Scientist: The target is a DUF971 domain-containing protein from Balneolaceae, and the binder is a 63-residue minibinder.
Target sequence: MEPSTTPAGLEIDNENQKMLIEWGDGHLSVYPLYGLRKNCPCVVCRGGHSQMNKFEPEAFFEKDPARMEITSVKQIGNHALQITWHDGHDTGMYRWSTLRELDPENHKELDQ
Starting binder, our first baseline: QVRVERNGGLYIFYRDEKRGFIVMFEPESEEEFQRLLKRFRKRYPKLDERIFEEIERLWREAQ
The structures are computed models, and whether a swap helps, hurts or leaves binding alone is likewise a computed judgement, not a measurement. First, L36I, in the binder's first helix: does it turn this into a better or a worse binder?

Colleague: A worse binder, by prediction, so the baseline stays as it is. Leu36 only grazes the target's Ala8, and Ile36 has no steady contact with the target at all. Elsewhere, the backbone hydrogen bond between the binder's Phe25 and the target's Ala8 disappears. Both side chains are greasy and similar in size, so my inference is that the change in shape costs more than any change in chemistry.

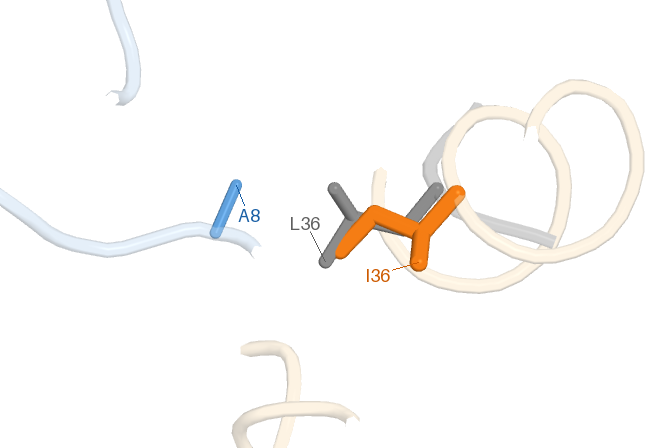
L36I in close-up, with the old side chain in gray, the new one in orange and the target's Ala8 in blue. These views use one predicted model apiece and draw its polar contacts as dashes; the discussion ignores those that don't recur across predictions.

Scientist: Now keep L36I and add R39Q, one position away from Phe40 on the same helix. What is your best estimate: does the pair strengthen, weaken or preserve binding?

Colleague: Preserves it, by this estimate; the pair ranks about level with the baseline, which stays. Arg39 forms a salt bridge with the target's Glu22 and a hydrogen bond to the backbone of Trp23. Gln39 merely brushes Glu22, while Ile36 lightly touches Ala8, as Leu36 does. Glutamine has no charge to pair with Glu22, so a loss would be unsurprising, and the contacts don't explain why none is predicted.

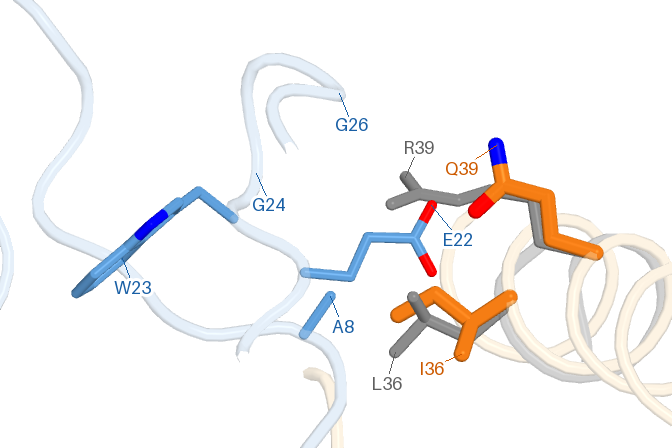
L36I and R39Q in close-up, with the target's Ala8, Glu22, Trp23, Gly24 and Gly26.

Scientist: Next is a double swap, G20Y in the third strand and Y44K in a loop. Does it make this a weaker binder of the target?

Colleague: Yes, weaker, according to the predictions, and the baseline stays. Gly20 lies lightly against the target's Ile12 and Asn14; Tyr20 instead hydrogen-bonds to Glu11 and rests on Glu11 and Asp13. At 44, tyrosine's hydrogen bond to Glu11 gives way to a lysine salt bridge with the same residue. But Arg15 loses its own salt bridge to Glu11, and Arg19 and Phe21 each lose a contact. Possibly the new charge pair replaces an old one instead of adding to it. The two swaps can't be separated here.

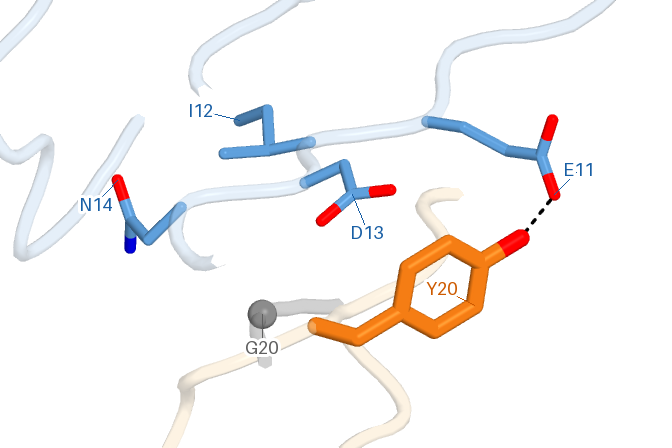
G20Y in close-up, with the target's Glu11, Ile12, Asp13 and Asn14.

Scientist: Take F25Y, in the third strand. Is binding preserved, improved or reduced?

Colleague: Reduced, and by a large margin in the predictions; Phe25 stays in the baseline. Phe25 lies against the target's Pro7, Ala8, Gly9, Leu10, Gln75 and Trp96. Tyr25 keeps Pro7, Ala8, Gln75 and the backbone hydrogen bond to Ala8, but loses Gly9, Leu10 and Trp96. Tyrosine is phenylalanine plus a polar hydroxyl, which I infer is unwelcome in this largely nonpolar patch. New contacts from Arg15 to Asp13 and from Arg39 to Glu22 don't make up for it.

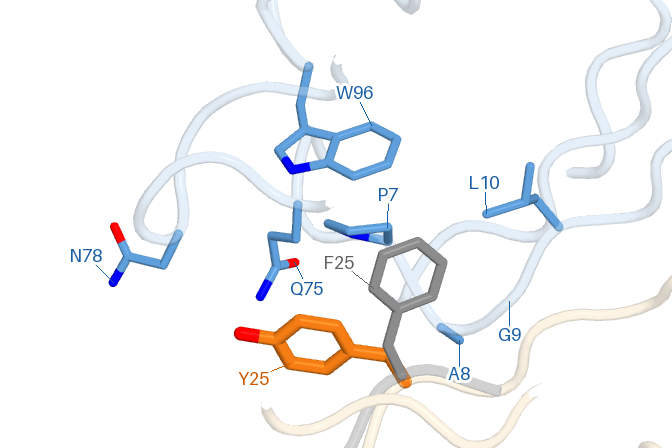
F25Y in close-up, with the target's Pro7, Ala8, Gly9, Leu10, Gln75, Asn78 and Trp96.

Scientist: Back to the loop, with Y44H on its own. Help me understand its effect on how well the binder recognises the target.

Colleague: Recognition is predicted to suffer, so Tyr44 stays. Its hydrogen bond to the target's Glu11 is gone, and His44 just skims that residue. Phe25 also loses its backbone hydrogen bond to Ala8, and Phe40 its contact with Gly9. Leu10 gains Val73 and Phe21 gains Ile70, without rescuing the result. Histidine is polar too, but smaller than tyrosine, so it may simply not engage Glu11 as well.

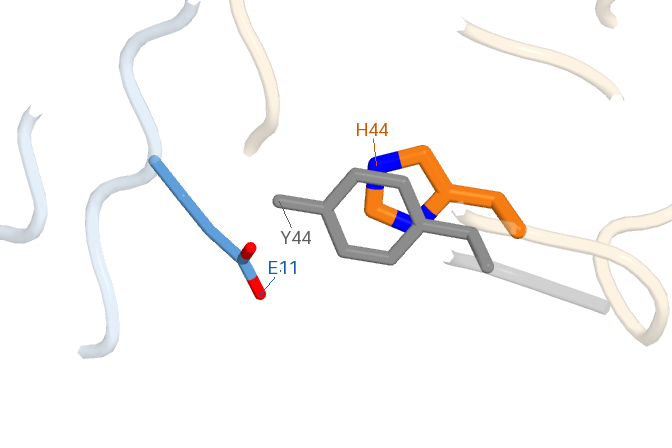
Y44H in close-up, with the target's Glu11.

Scientist: Then two strand positions together, F21N and F25L. A better or a worse binder?

Colleague: A much worse one, by prediction, and the baseline holds. Phe21 normally lies over the target's Ile12, Thr71, Ser72 and Val73, and Phe25 over the patch around Pro7 and Ala8; each also has a backbone hydrogen bond to the target. With both swapped, the model no longer places either side chain reliably. Putting polar asparagine where an aromatic ring was is a plausible cause, but this variant can't say how much of the damage belongs to Leu25.

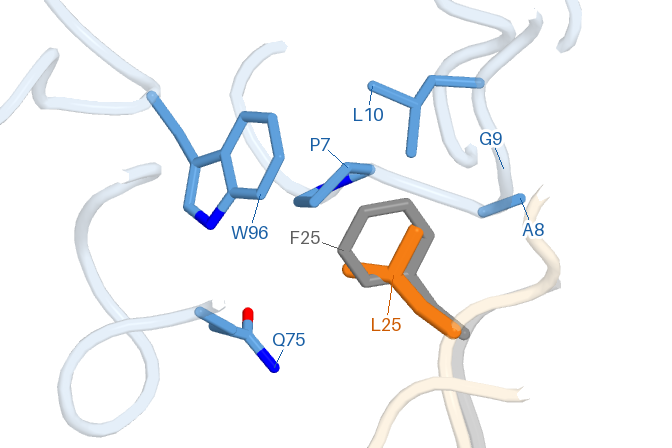
F25L in close-up, with the target's Pro7, Ala8, Gly9, Leu10, Gln75 and Trp96.

Scientist: Y44L returns to the loop position. Does it strengthen, weaken or preserve binding, at your best estimate?

Colleague: Weakens it, by this estimate, and heavily; the baseline keeps Tyr44. Leucine has no polar group, so it can't replace tyrosine's hydrogen bond to the target's Glu11, and it hardly meets that residue. Arg43 next door does pick up a salt bridge with Glu11, yet the variant still falls far behind. The inference is that a greasy side chain is a poor partner for a charged one.

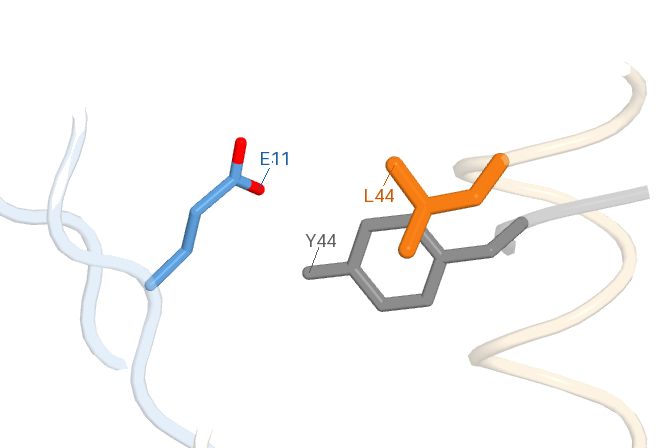
Y44L in close-up, with the target's Glu11.

Scientist: Now L10P and V23A, on neighbouring strands. Do they make this a weaker binder?

Colleague: Yes, weaker, as predicted, so neither is kept. Leu10 sits against the target's Lys74 and Gln75; Pro10 holds only Gln75. Val23 touches the target's Leu10 and shares a backbone hydrogen bond with it; Ala23 keeps the bond but loses the side-chain contact. Arg43 also comes away from Leu28. Both new side chains are smaller, which probably means less nonpolar surface is covered, though the shares of the two swaps are unknown.

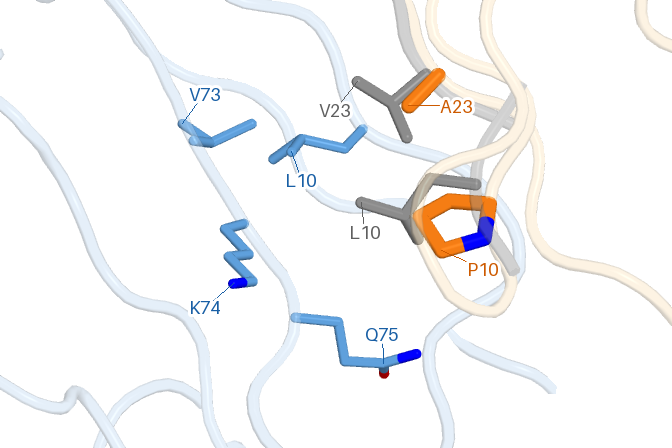
L10P and V23A in close-up, with the target's Leu10, Val73, Lys74 and Gln75.

Scientist: Another pair: F25N in the strand and R43F in the helix. Is binding preserved, improved or reduced?

Colleague: Reduced, again by a large predicted margin, and the baseline is unchanged. Phe25 has its broad nonpolar contact and Arg43 rests on the target's Leu28. In the variant, neither new side chain is placed with any confidence. Polar asparagine looks ill-suited to the patch around Pro7 and Ala8, but R43F came along too, so the blame can't be assigned.

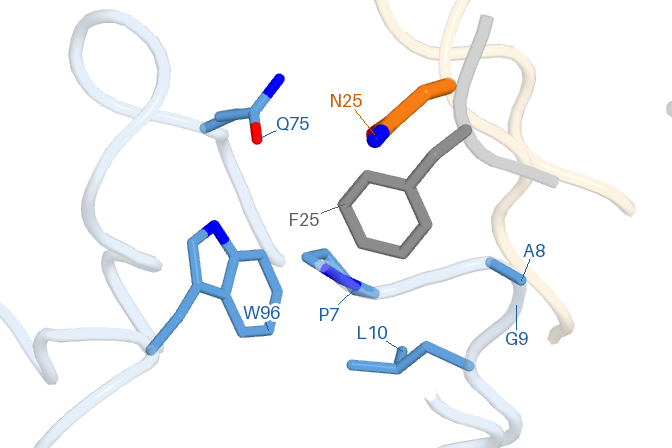
F25N in close-up, with the target's Pro7, Ala8, Gly9, Leu10, Gln75 and Trp96.

Scientist: Same position, by itself this time: F25I. What does it do to recognition of the target?

Colleague: Recognition improves, by prediction, and the baseline now carries Ile25. Ile25 still meets the target's Pro7, Ala8 and Trp96 and keeps the backbone hydrogen bond to Ala8. It gives up Gly9, Leu10 and Gln75, and Arg19 loses a contact with Glu15, so a higher contact tally isn't the reason. I'd infer that a compact, wholly nonpolar side chain suits this patch better than a large ring.

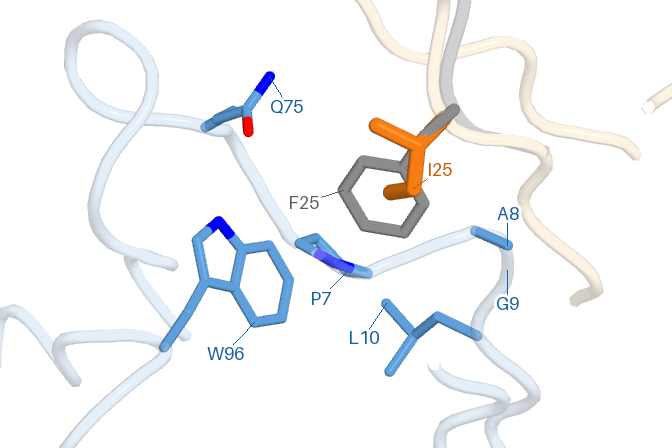
F25I in close-up, with the target's Pro7, Ala8, Gly9, Leu10, Gln75 and Trp96.

Scientist: On that new baseline, try R39S with F40L, side by side in the helix. Better or worse?

Colleague: A far worse binder, by prediction, so both originals stay. Arg39 has its salt bridge with the target's Glu22 and its hydrogen bond to the backbone of Trp23, while Phe40 covers Ala8 and Gly9. Ser39 and Leu40 hold nothing steadily. Serine is short and uncharged, so it can't replace the pairing with Glu22. Whether F40L adds to the harm isn't resolved.

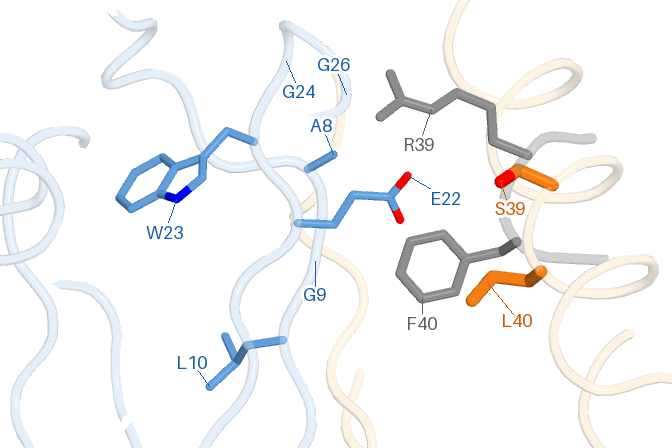
R39S and F40L in close-up, with the target's Ala8, Gly9, Leu10, Glu22, Trp23, Gly24 and Gly26.

Scientist: Y11W is in the second strand. Would you estimate that it strengthens, weakens or preserves binding?

Colleague: Weakens it, by this estimate, and Tyr11 remains in the baseline. Neither Tyr11 nor Trp11 has a steady contact with the target, so any effect is indirect. Ile25 loses Trp96 and Phe40 loses Gly9, while Asn7 gains a hydrogen bond to the backbone of Val73 and Arg39 gains contact with Gly24. Those changes point both ways and don't explain the drop.

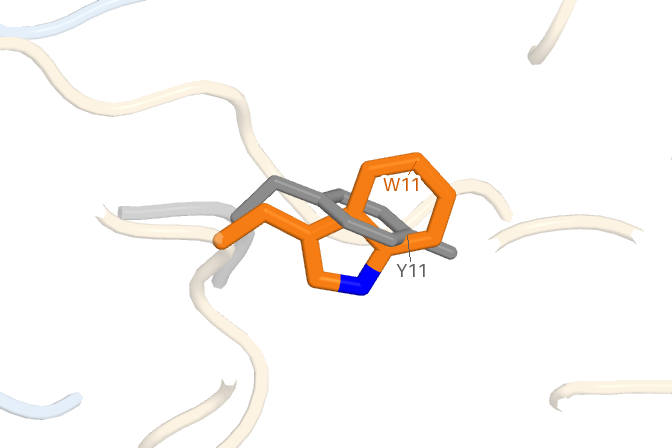
Y11W in close-up, with no target residue close enough to be drawn.

Scientist: E26N is in a loop. Does this swap make the binder weaker?

Colleague: Yes, much weaker in the predictions, and Glu26 stays. This is another residue with no steady target contact before or after. The one recorded loss is at a distance: Arg39 no longer hydrogen-bonds to the backbone of the target's Trp23. The swap also removes a negative charge from the binder, but the contacts don't show why the fall is so large.

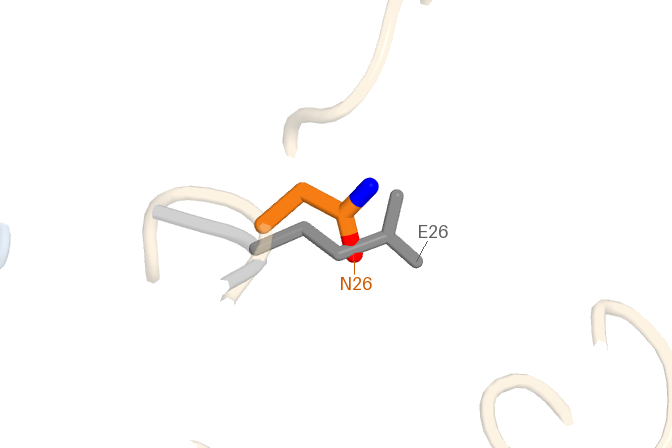
E26N in close-up, with no target residue close enough to be drawn.

Scientist: Next, F21I alone, in the third strand. Is binding preserved, improved or reduced?

Colleague: Reduced, the predictions say, so Phe21 stays for now. In this baseline Phe21 covers the target's Ile12, Ile70, Thr71, Ser72 and Val73. Ile21 keeps Ile12, including the backbone hydrogen bond, but loses the other four. Ile25 also loses Trp96. The likely reason is size: isoleucine is smaller and covers less of the target.

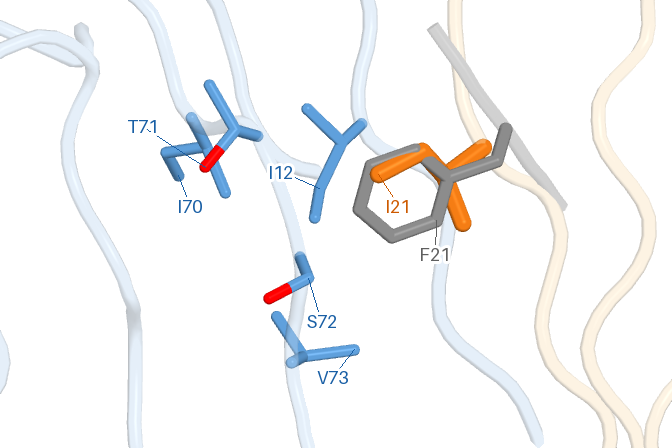
F21I in close-up, with the target's Ile12, Ile70, Thr71, Ser72 and Val73.

Scientist: And I12M, in the second strand: how does it affect recognition?

Colleague: Recognition suffers, by prediction, and the baseline keeps Ile12. Ile12 is only in passing contact with the target's Val73, whereas Met12 sits firmly against it. Locally that looks like a gain. Against it, Tyr44 loses its contact with Glu11, a residue that several binder side chains use. That may contribute, but the contacts don't settle it.

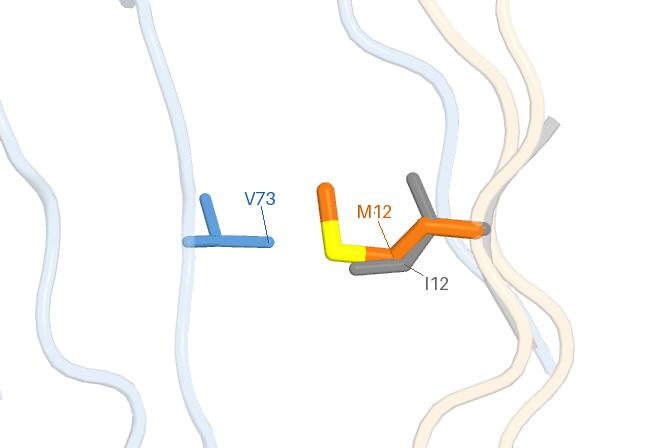
I12M in close-up, with the target's Val73.

Scientist: Now F21I again, this time joined by N7S in the first strand. Does the pair give a better or a worse binder?

Colleague: A better binder, by prediction, and the baseline now carries Ser7 and Ile21 along with Ile25. Ile21 again keeps only the target's Ile12, and neither Asn7 nor Ser7 touches the target steadily. Elsewhere, the backbone of Lys18 gains a hydrogen bond to Asn14 and Arg43 gains a salt bridge with Glu11, while Phe40 loses Gly9. The added charge pair may help. F21I alone is predicted to hurt, so the benefit depends on the combination; N7S by itself is untested.

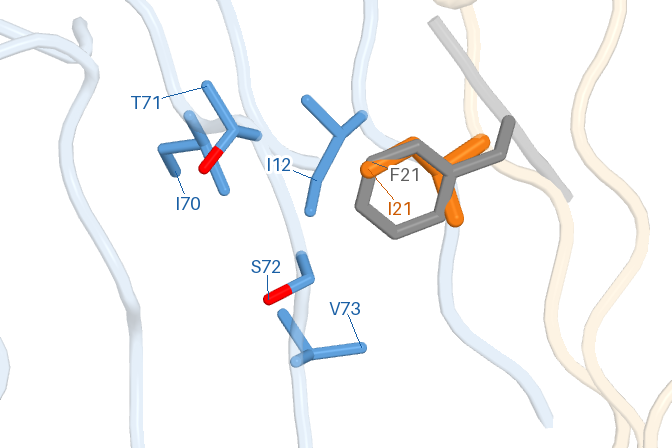
F21I in close-up, from the variant that also carries N7S, with the target's Ile12, Ile70, Thr71, Ser72 and Val73.

Scientist: From there, I21P. Strengthens, weakens or preserves?

Colleague: Preserves it, by this estimate, so the baseline keeps Ile21. Pro21 retains both the contact and the backbone hydrogen bond with the target's Ile12. Around it, Arg15 gains contact with Glu11 and a hydrogen bond to the backbone of Ile12, while Arg19 loses its salt bridge with Glu15. Lys18's backbone trades Asn14 for Glu15. Proline is also nonpolar, which fits the unchanged local contact.

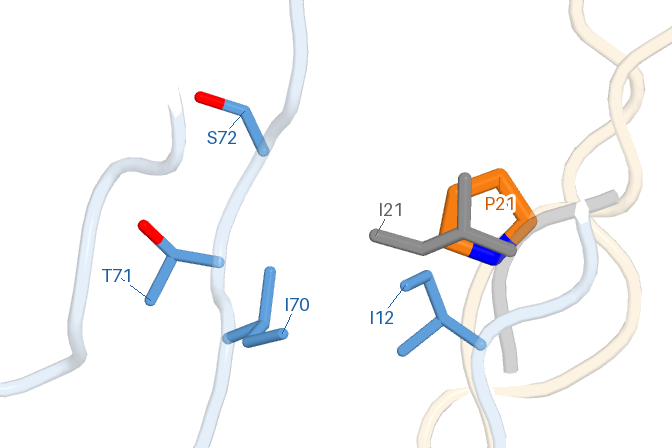
I21P in close-up, with the target's Ile12, Ile70, Thr71 and Ser72.

Scientist: And R39V, in the helix. Does it make this a weaker binder of the target?

Colleague: Yes, far weaker, by prediction, and Arg39 stays. Val39 has no steady contact, so the salt bridge with the target's Glu22 and the hydrogen bond to the backbone of Trp23 both go. Lys18 gains a salt bridge with Asp13, but Arg19 loses its links to Asn14 and Glu15. Valine has neither charge nor polarity to offer Glu22, the likeliest reason for the fall.

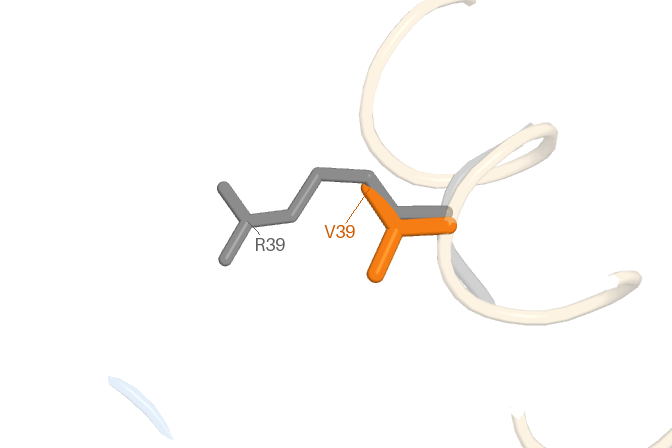
R39V in close-up, with the old binder laid onto the new pose and no target residue close enough to be drawn.

Scientist: So which design is the best overall?

Colleague: The current baseline, which is the starting binder with N7S, F21I and F25I. It is predicted to be far better than the start.
Best design: QVRVERSGGLYIFYRDEKRGIIVMIEPESEEEFQRLLKRFRKRYPKLDERIFEEIERLWREAQ

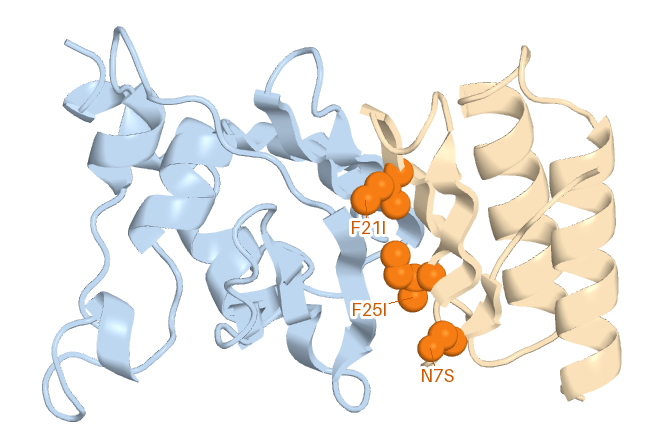
The whole final complex, with the target in pale blue, the binder in pale orange and the side chains that differ from the start as orange spheres.

Scientist: What, then, does this target want from a binder?

Colleague: The predictions favor a nonpolar strand flanked by positive charge. At 25, facing Pro7 and Ala8, they favor compact, greasy isoleucine over phenylalanine, and tyrosine does badly. Asparagine and leucine also fail there, but only alongside other swaps. At 21, against Ile12, isoleucine works in the company of Ser7 and Ile25, and proline matches it; without Ser7, phenylalanine is preferred. Leu10 and Val23 are best left alone, though they were only tested together.

The target's acidic residues call for arginines: Arg15 and Arg43 for Glu11, Arg19 for Glu15, Arg39 for Glu22. At 39, avoid valine; serine fails beside F40L, while glutamine holds level beside L36I, so the charge may not be indispensable. At 44, keep tyrosine for Glu11, since histidine and especially leucine are predicted to be worse, and lysine fares no better when paired with G20Y.

Finally, don't treat residues away from the interface as free to change. Y11W and E26N touch nothing on the target, yet both are predicted to cost binding.